Target, a response regulator from Chloroflexota: MNQRLQILSIEDDPEMSGLIQLIFERLGHRVIGAKRGEFGLEFIKSLQPDILLLDIMLPDINGWEIYRQMKEDEDLADIPVIIVSARSQARDAAAGLKVVGNDQYVEKPFDVQKLVGAVDRVLEAVA

Starting nanobody, numbered sequentially: DVQLVESGGGSVQAGGSLRLSCAASGRTDNILAMAWFRQAPGKEREFVVAINWDRGRTSYADSVKGRFTISVDNAKDTVYLQMNSLKPEDTAVYYCAALVLDPETNILYKYWGLGTQVTVSS

Predicted structure:
Amino acid sequence: MNQRLQILSIEDDPEMSGLIQLIFERLGHRVIGAKRGEFGLEFIKSLQPDILLLDIMLPDINGWEIYRQMKEDEDLADIPVIIVSARSQARDAAAGLKVVGNDQYVEKPFDVQKLVGAVDRVLEAVA
Amino acid sequence: DVQLVESGGGSVQAGGSLRLSCAASGRTDNILAMAWFRQAPGKEREFVVAINWDRGRTSYADSVKGRFTISVDNAKDTVYLQMNSLKPEDTAVYYCAALVLDPETNILYKYWGLGTQVTVSS
Repeated sequence: MNQRLQILSIEDDPEMSGLIQLIFERLGHRVIGAKRGEFGLEFIKSLQPDILLLDIMLPDINGWEIYRQMKEDEDLADIPVIIVSARSQARDAAAGLKVVGNDQYVEKPFDVQKLVGAVDRVLEAVA
Repeated sequence: DVQLVESGGGSVQAGGSLRLSCAASGRTDNILAMAWFRQAPGKEREFVVAINWDRGRTSYADSVKGRFTISVDNAKDTVYLQMNSLKPEDTAVYYCAALVLDPETNILYKYWGLGTQVTVSS
């Protein structure tokens, strides 16, 4: 039986936030939205979510810098992250922008199965 | 639309103990996490401890681990910080924070209390 998870989604587009919420509520999980990655590290540390969905195309801040800071912080490094991006994963990887460990990268636009599959992969690593 | 009121601050000798309280009022049924932060004069505000309201999961700063304990009383919408083996380095204004979900938008907001002073003398 899958446990109910708290998923923090950092996403500025309200339609995308609504879609993410619909997908994961159907799976029995709670999705919490947050805007502006600039404040996300403090929120993440206080909330201690089970999984972070991070849109790297945030206004005013480099989403890959947020990711790097999370993985360098002892309190945050173990939180699984799914990068969600309109950029090509291959193009980002060629620029040296890659996920580490069991974290996942999901390109927009995504079908539901790609996003759910990414969550399943991080859950298997945690279990 | 959440109000946070800290209490329990004061002066104590090194090695002593204090217990801080943070009472939440207003729309408290949407609190997801509560935390304590502190700010010493001339320093930036720093994280002390947080508790996930639903899961009871806690995270402590290394500097307070083993000396400080967070607990909750859900019936009173109150969190407590038991501070033992206090050191002069613990001198700061302690702020309570709450992460609150707006149920209409599912957007998370952070609310702060006004702070309570803790002074630890040698």

All structures and binding outcomes here were predicted by computation, and none was measured.

Round 1 made Leu99His in CDR3, where the leucine rested against target Phe43 and Ser46. In the prediction, the variant seemed to bind less strongly than the baseline, which was the starting nanobody. It could not be placed reliably on the target, but a polar ring may have suited the phenylalanine poorly.

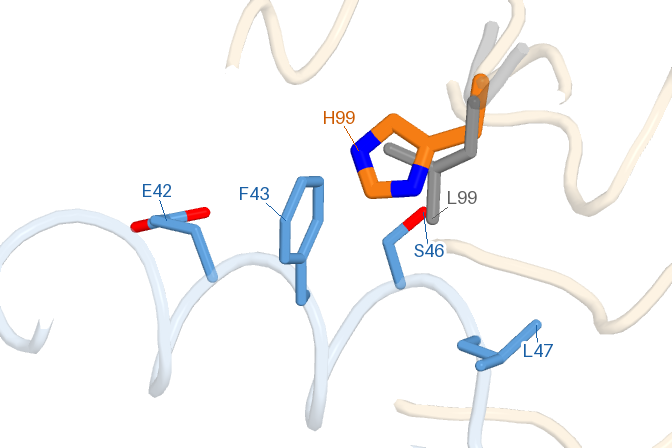
Leu99His, with the old side chain gray, the new one orange, and target Glu42, Phe43, Ser46 and Leu47 blue. Here and below, any dashes link polar atoms that lie close in one sampled model; some don't hold up in repeat predictions, and the text doesn't count them.

Round 2 replaced the same leucine through Leu99Phe. Predicted binding improved greatly, and this became the baseline. Phenylalanine kept both partners, while binder Leu101, Leu108 and Tyr109 gained contacts with target Arg30, Leu47 and Lys35, respectively. Given the histidine result, the site probably preferred a large nonpolar side chain over just any ring.

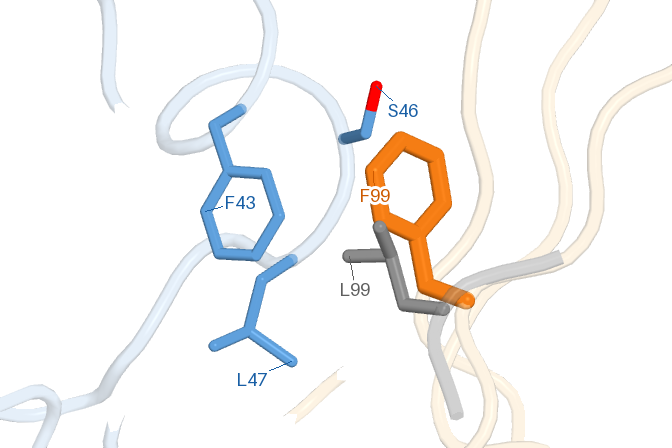
Leu99Phe beside target Phe43, Ser46 and Leu47.

Round 3 made Ile51Tyr in CDR2, where isoleucine only grazed target Ser46. The mutation made modelled binding weaker. Tyrosine found no lasting partner, and binder Arg55 moved its hydrogen bond from the backbone of target Arg4 to that of Gln48. The effect was probably indirect, with the bulkier residue disturbing CDR2.

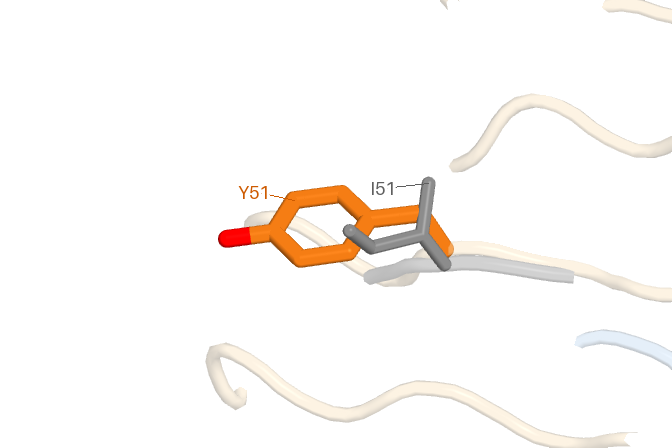
Ile51Tyr, with the old binder overlaid on the new pose and no target residue close enough to draw.

Round 4 tested Asn106Arg+Tyr109Leu in CDR3. The asparagine shared a backbone hydrogen bond with target Gly33, and the tyrosine lay against target Lys35. Calculations indicated that the pair disfavored complex formation. Arginine kept the backbone bond, touched target Gln21 and formed a salt bridge with Glu25, but the new leucine had no steady partner. Lost packing may have outweighed the salt bridge, although neither mutation was tested alone.

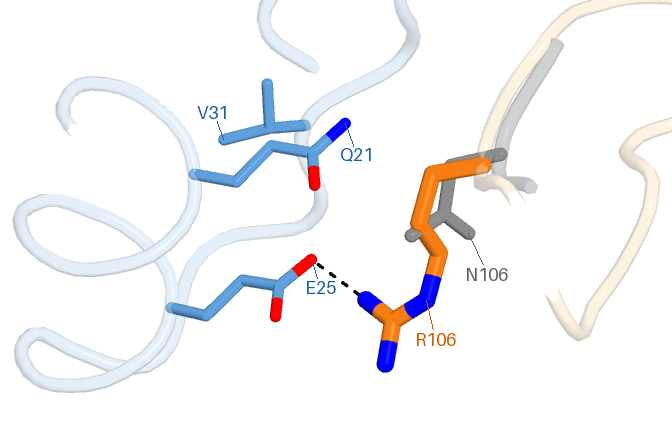
Asn106Arg beside target Gln21, Glu25 and Val31.

Round 5 made Leu108Gly in CDR3. The leucine sat against target Ile32, Phe43 and Leu47 and paired with the backbone of Gly33. Against the baseline, the prediction came out worse. Glycine only brushed target Phe43, and binder Asn106 also lost its backbone bond. The leucine probably both covered a hydrophobic patch and steadied the loop.

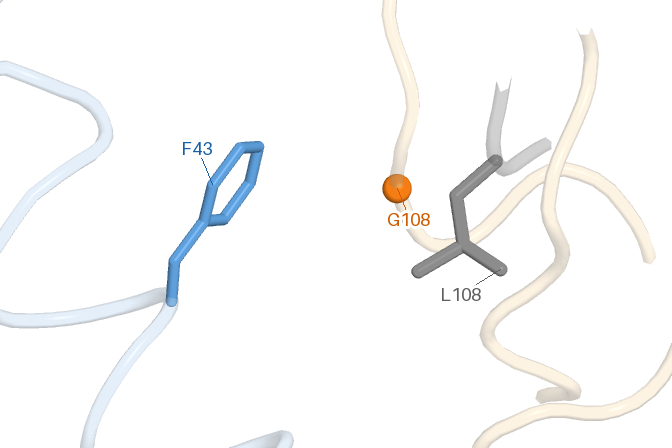
Leu108Gly near target Phe43, with the old binder overlaid on the new pose.

Round 6 made Asn52Gly in CDR2, where asparagine hydrogen-bonded to target Gln6 and the backbone of Leu47. The model expected binding to fall sharply. Glycine made neither bond and only skimmed target Ser46, and the nanobody shifted. The amide's directional bonds had likely helped fix its orientation.

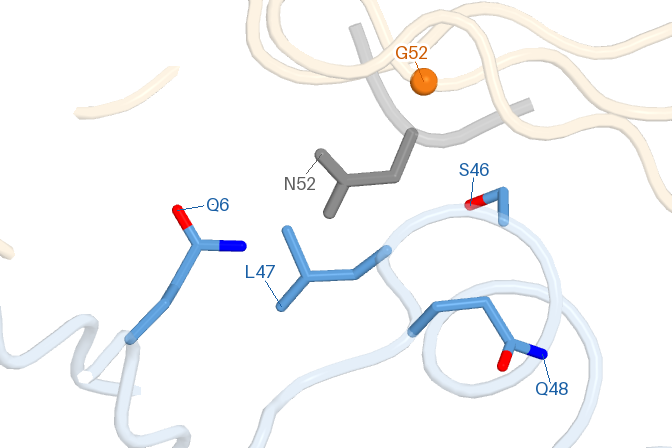
Asn52Gly beside target Gln6, Ser46, Leu47 and Gln48.

Round 7 made Arg55Lys in CDR2. The arginine hydrogen-bonded to the backbone of target Arg4 and formed a salt bridge with target Asp50. The variant seemed, in the model, to bind more strongly, and it became the baseline. Lysine preserved the positive charge and both interactions, so the contacts did not explain the gain.

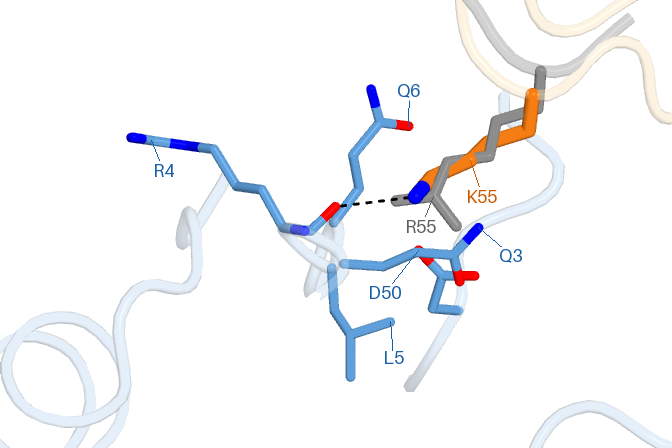
Arg55Lys near target Arg4, Gln6 and Asp50.

Round 8 tested Ala33Leu+Ile107Gln. The CDR1 alanine lightly touched target Ser46 and Leu47, and the CDR3 isoleucine lay on target Gly33 and Ala34. Predicted binding deteriorated badly. Leucine pressed on target Phe43 and Ser46, while glutamine retained only target Gly33. The pose moved, and binder Asn52 lost its bond to target Gln6. Crowding by the leucine was plausible, but this round could not separate the mutations.

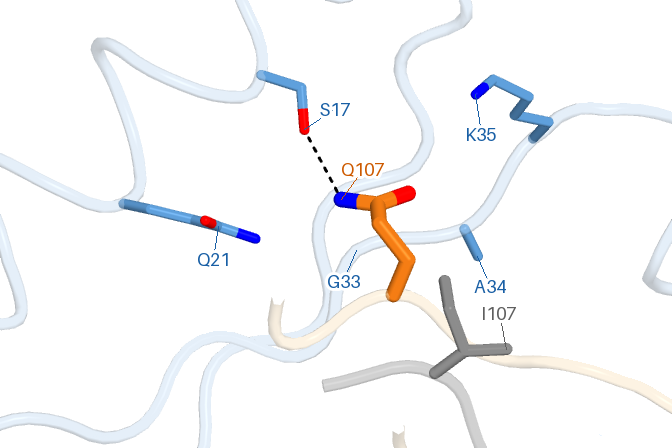
Ile107Gln near target Gly33, Ala34 and Lys35.

Round 9 made Arg57Asn in CDR2. The arginine lay along target Gln48, hydrogen-bonded to its backbone and formed a salt bridge with target Asp50. The mutation made computed binding far weaker. No dependable pose emerged, though a short, neutral amide presumably could not replace arginine's reach and charge.

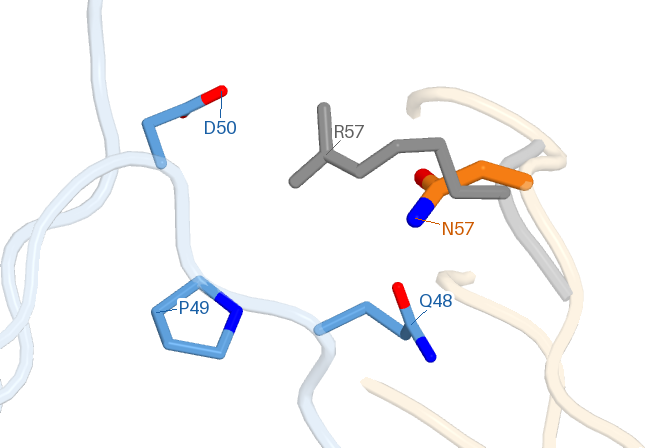
Arg57Asn overlaid on the earlier design's pose, beside target Gln48, Pro49 and Asp50.

Round 10 made Lys110Tyr in CDR3, where lysine rested against target Glu38. Calculations indicated that this strongly disfavored complex formation. Tyrosine still touched Glu38 and also reached target Phe43. The added packing probably could not make up for removing a positive charge beside the target's acidic Glu38 and Glu42.

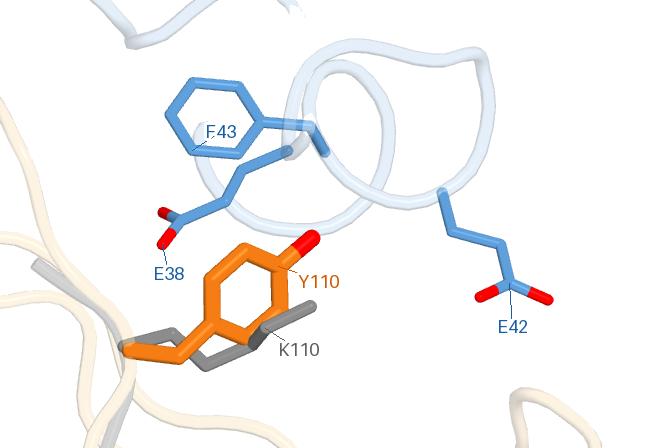
Lys110Tyr beside target Glu38, Glu42 and Phe43.

Round 11 tested Asp54Glu+Asn106Lys. The CDR2 aspartate scarcely reached target Gln6 and Arg30, and the asparagine had its backbone bond to target Gly33. The prediction came out better than the baseline, and both mutations were carried forward. Glutamate, one methylene longer, hydrogen-bonded to Gln6 and lay against Arg30 in a salt bridge. Lysine touched target Lys35 and paired with its backbone. Either mutation could have supplied the gain, which came despite binder Asp62 now sitting near the like charge of target Asp75.

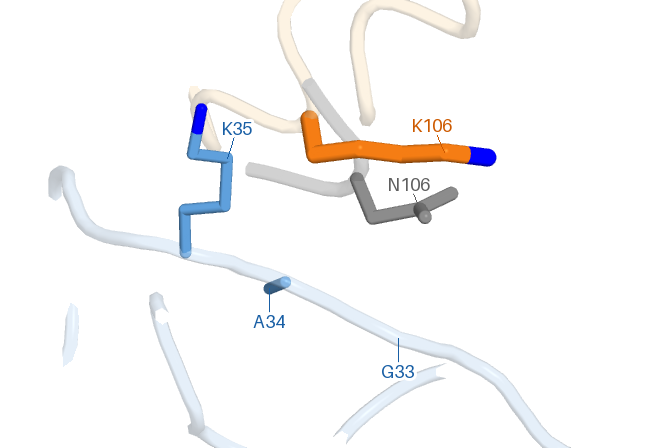
Asn106Lys near target Gly33, Ala34 and Lys35, with the old binder overlaid on the new pose.

Round 12 made Ala33Leu alone, at an alanine that now sat against target Ser46. The model expected binding to fall steeply. Leucine added a contact with target Phe43, but the nanobody shifted, parting binder Leu32, Phe37 and Ala50 from target Phe43, Glu42 and Ser46, respectively. The position apparently had too little room for leucine.

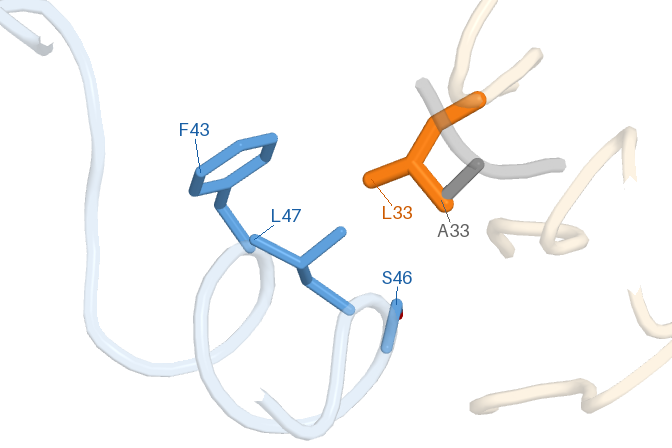
Ala33Leu beside target Phe43, Ser46 and Leu47.

Round 13 made Ile107Gln alone, at an isoleucine that now leaned on target Arg36. In the prediction, the variant seemed to bind far less strongly than the baseline. Glutamine touched target Gly33 instead, and binder Leu32 moved from target Phe43 to Leu47. A branched, nonpolar side chain may have seated CDR3 better than a flexible polar one.

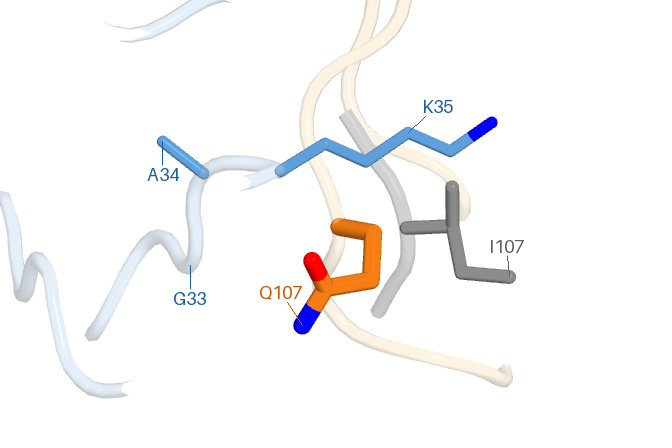
Ile107Gln near target Gly33, Ala34 and Lys35, with the old binder overlaid on the new pose.

Round 14 made Met34Arg in CDR1, where methionine had no consistent contact with the target. Computed binding deteriorated. Arginine found no partner either, and its binder neighbors Leu32 and Ala33 lost contact with target Phe43 and Ser46, respectively. This position usually faces a nanobody's core, so a charge there may have distorted the loop.

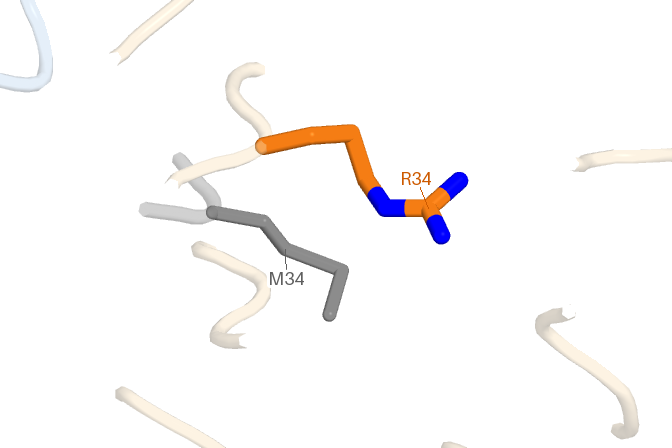
Met34Arg, with no target residue close enough to draw.

Round 15 tested Arg57Asn+Ile107Gln, where the arginine engaged target Gln48 and Asp50 and the isoleucine met target Arg36. The pair made predicted binding weaker. Both new residues only grazed the target, and binder Leu108 lost its backbone bond to Arg36. Binder Lys55 picked up a salt bridge to Asp50, which may have softened the loss, but the contacts did not fully explain why it was milder than with Ile107Gln alone.

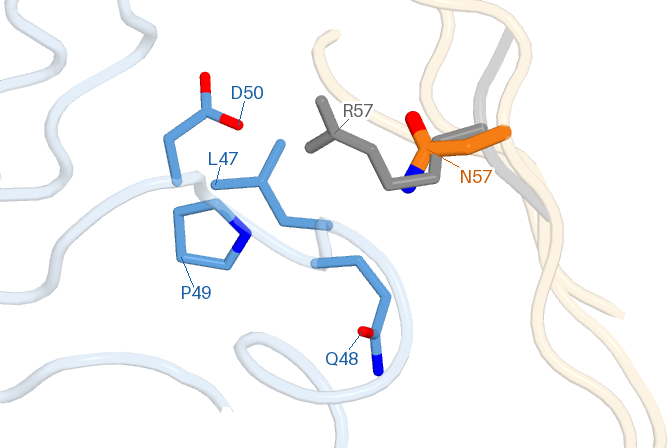
Arg57Asn beside target Leu47, Gln48, Pro49 and Asp50.

Round 16 tested Arg57Asn+Ser59Glu in CDR2. Both old residues touched target Gln48, and the arginine also paired with target Asp50. Calculations indicated that the combination heavily disfavored complex formation. The pose was too uncertain to assign contacts. Removing a positive charge and adding a negative one near target Asp50 and Asp75 was probably unfavorable, though the glutamate's share was unknown.

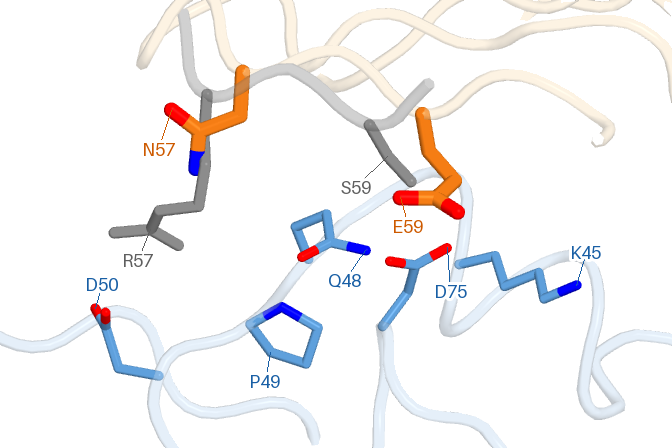
Arg57Asn+Ser59Glu near target Lys45, Gln48, Asp50 and Asp75.

Round 17 tested Ala33Leu+Arg57Asn, with the alanine starting against target Ser46 and the arginine against target Gln48 and Asp50. Compared with the baseline, the prediction was far worse. In a shifted pose, leucine met target Phe43 and Ser46, and asparagine bonded to the backbone of that serine. Crowding and the lost salt bridge likely both contributed, since each mutation had fared badly alone.

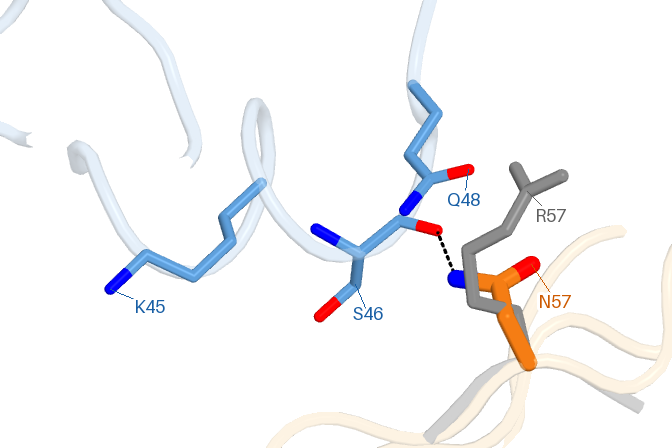
Arg57Asn near target Lys45, Ser46 and Gln48, with the old binder overlaid on the new pose.

The best design was the baseline from round 11, carrying Asp54Glu+Arg55Lys+Leu99Phe+Asn106Lys. It had a confidently modelled interface and was predicted to bind far better than the starting nanobody.

Its sequence: DVQLVESGGGSVQAGGSLRLSCAASGRTDNILAMAWFRQAPGKEREFVVAINWEKGRTSYADSVKGRFTISVDNAKDTVYLQMNSLKPEDTAVYYCAAFVLDPETKILYKYWGLGTQVTVSS

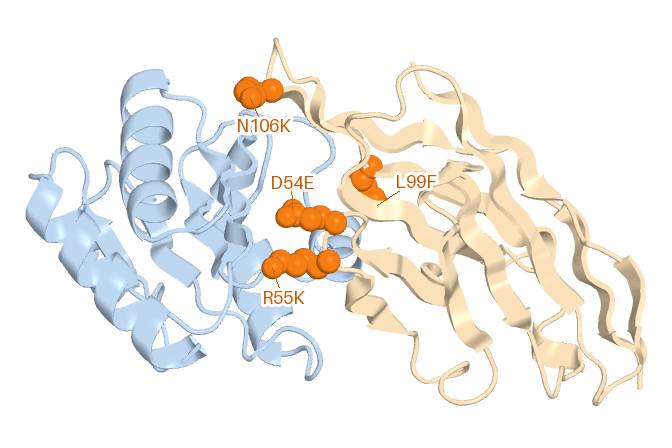
The final complex, with the target pale blue, the binder pale orange and the side chains that differ from the start as orange spheres.

Overall, the predictions favored hydrophobic cover for target Phe43, supplied by binder Leu32, Phe99 and Leu108, with a small Ala33 against target Ser46 and a nonpolar Ile107 against target Arg36. In CDR2, they favored Asn52 for hydrogen bonds to target Gln6 and Leu47, lysine over arginine at 55, and a long, positive Arg57 reaching target Gln48 and Asp50. Binder Lys110 suited the acidic target Glu38 and Glu42. Binder Glu54, facing target Arg30, and binder Lys106, bonded to the backbone of target Lys35, were supported only as a pair.

The predictions disfavored extra bulk at binder positions 33 and 51, arginine at 34, glycine at 52 or 108, the polar replacements tried at 99 and 107, and loss of positive charge at 57 or 110. New contacts generally did not help when they cost an existing charge pairing or moved the nanobody from its pose.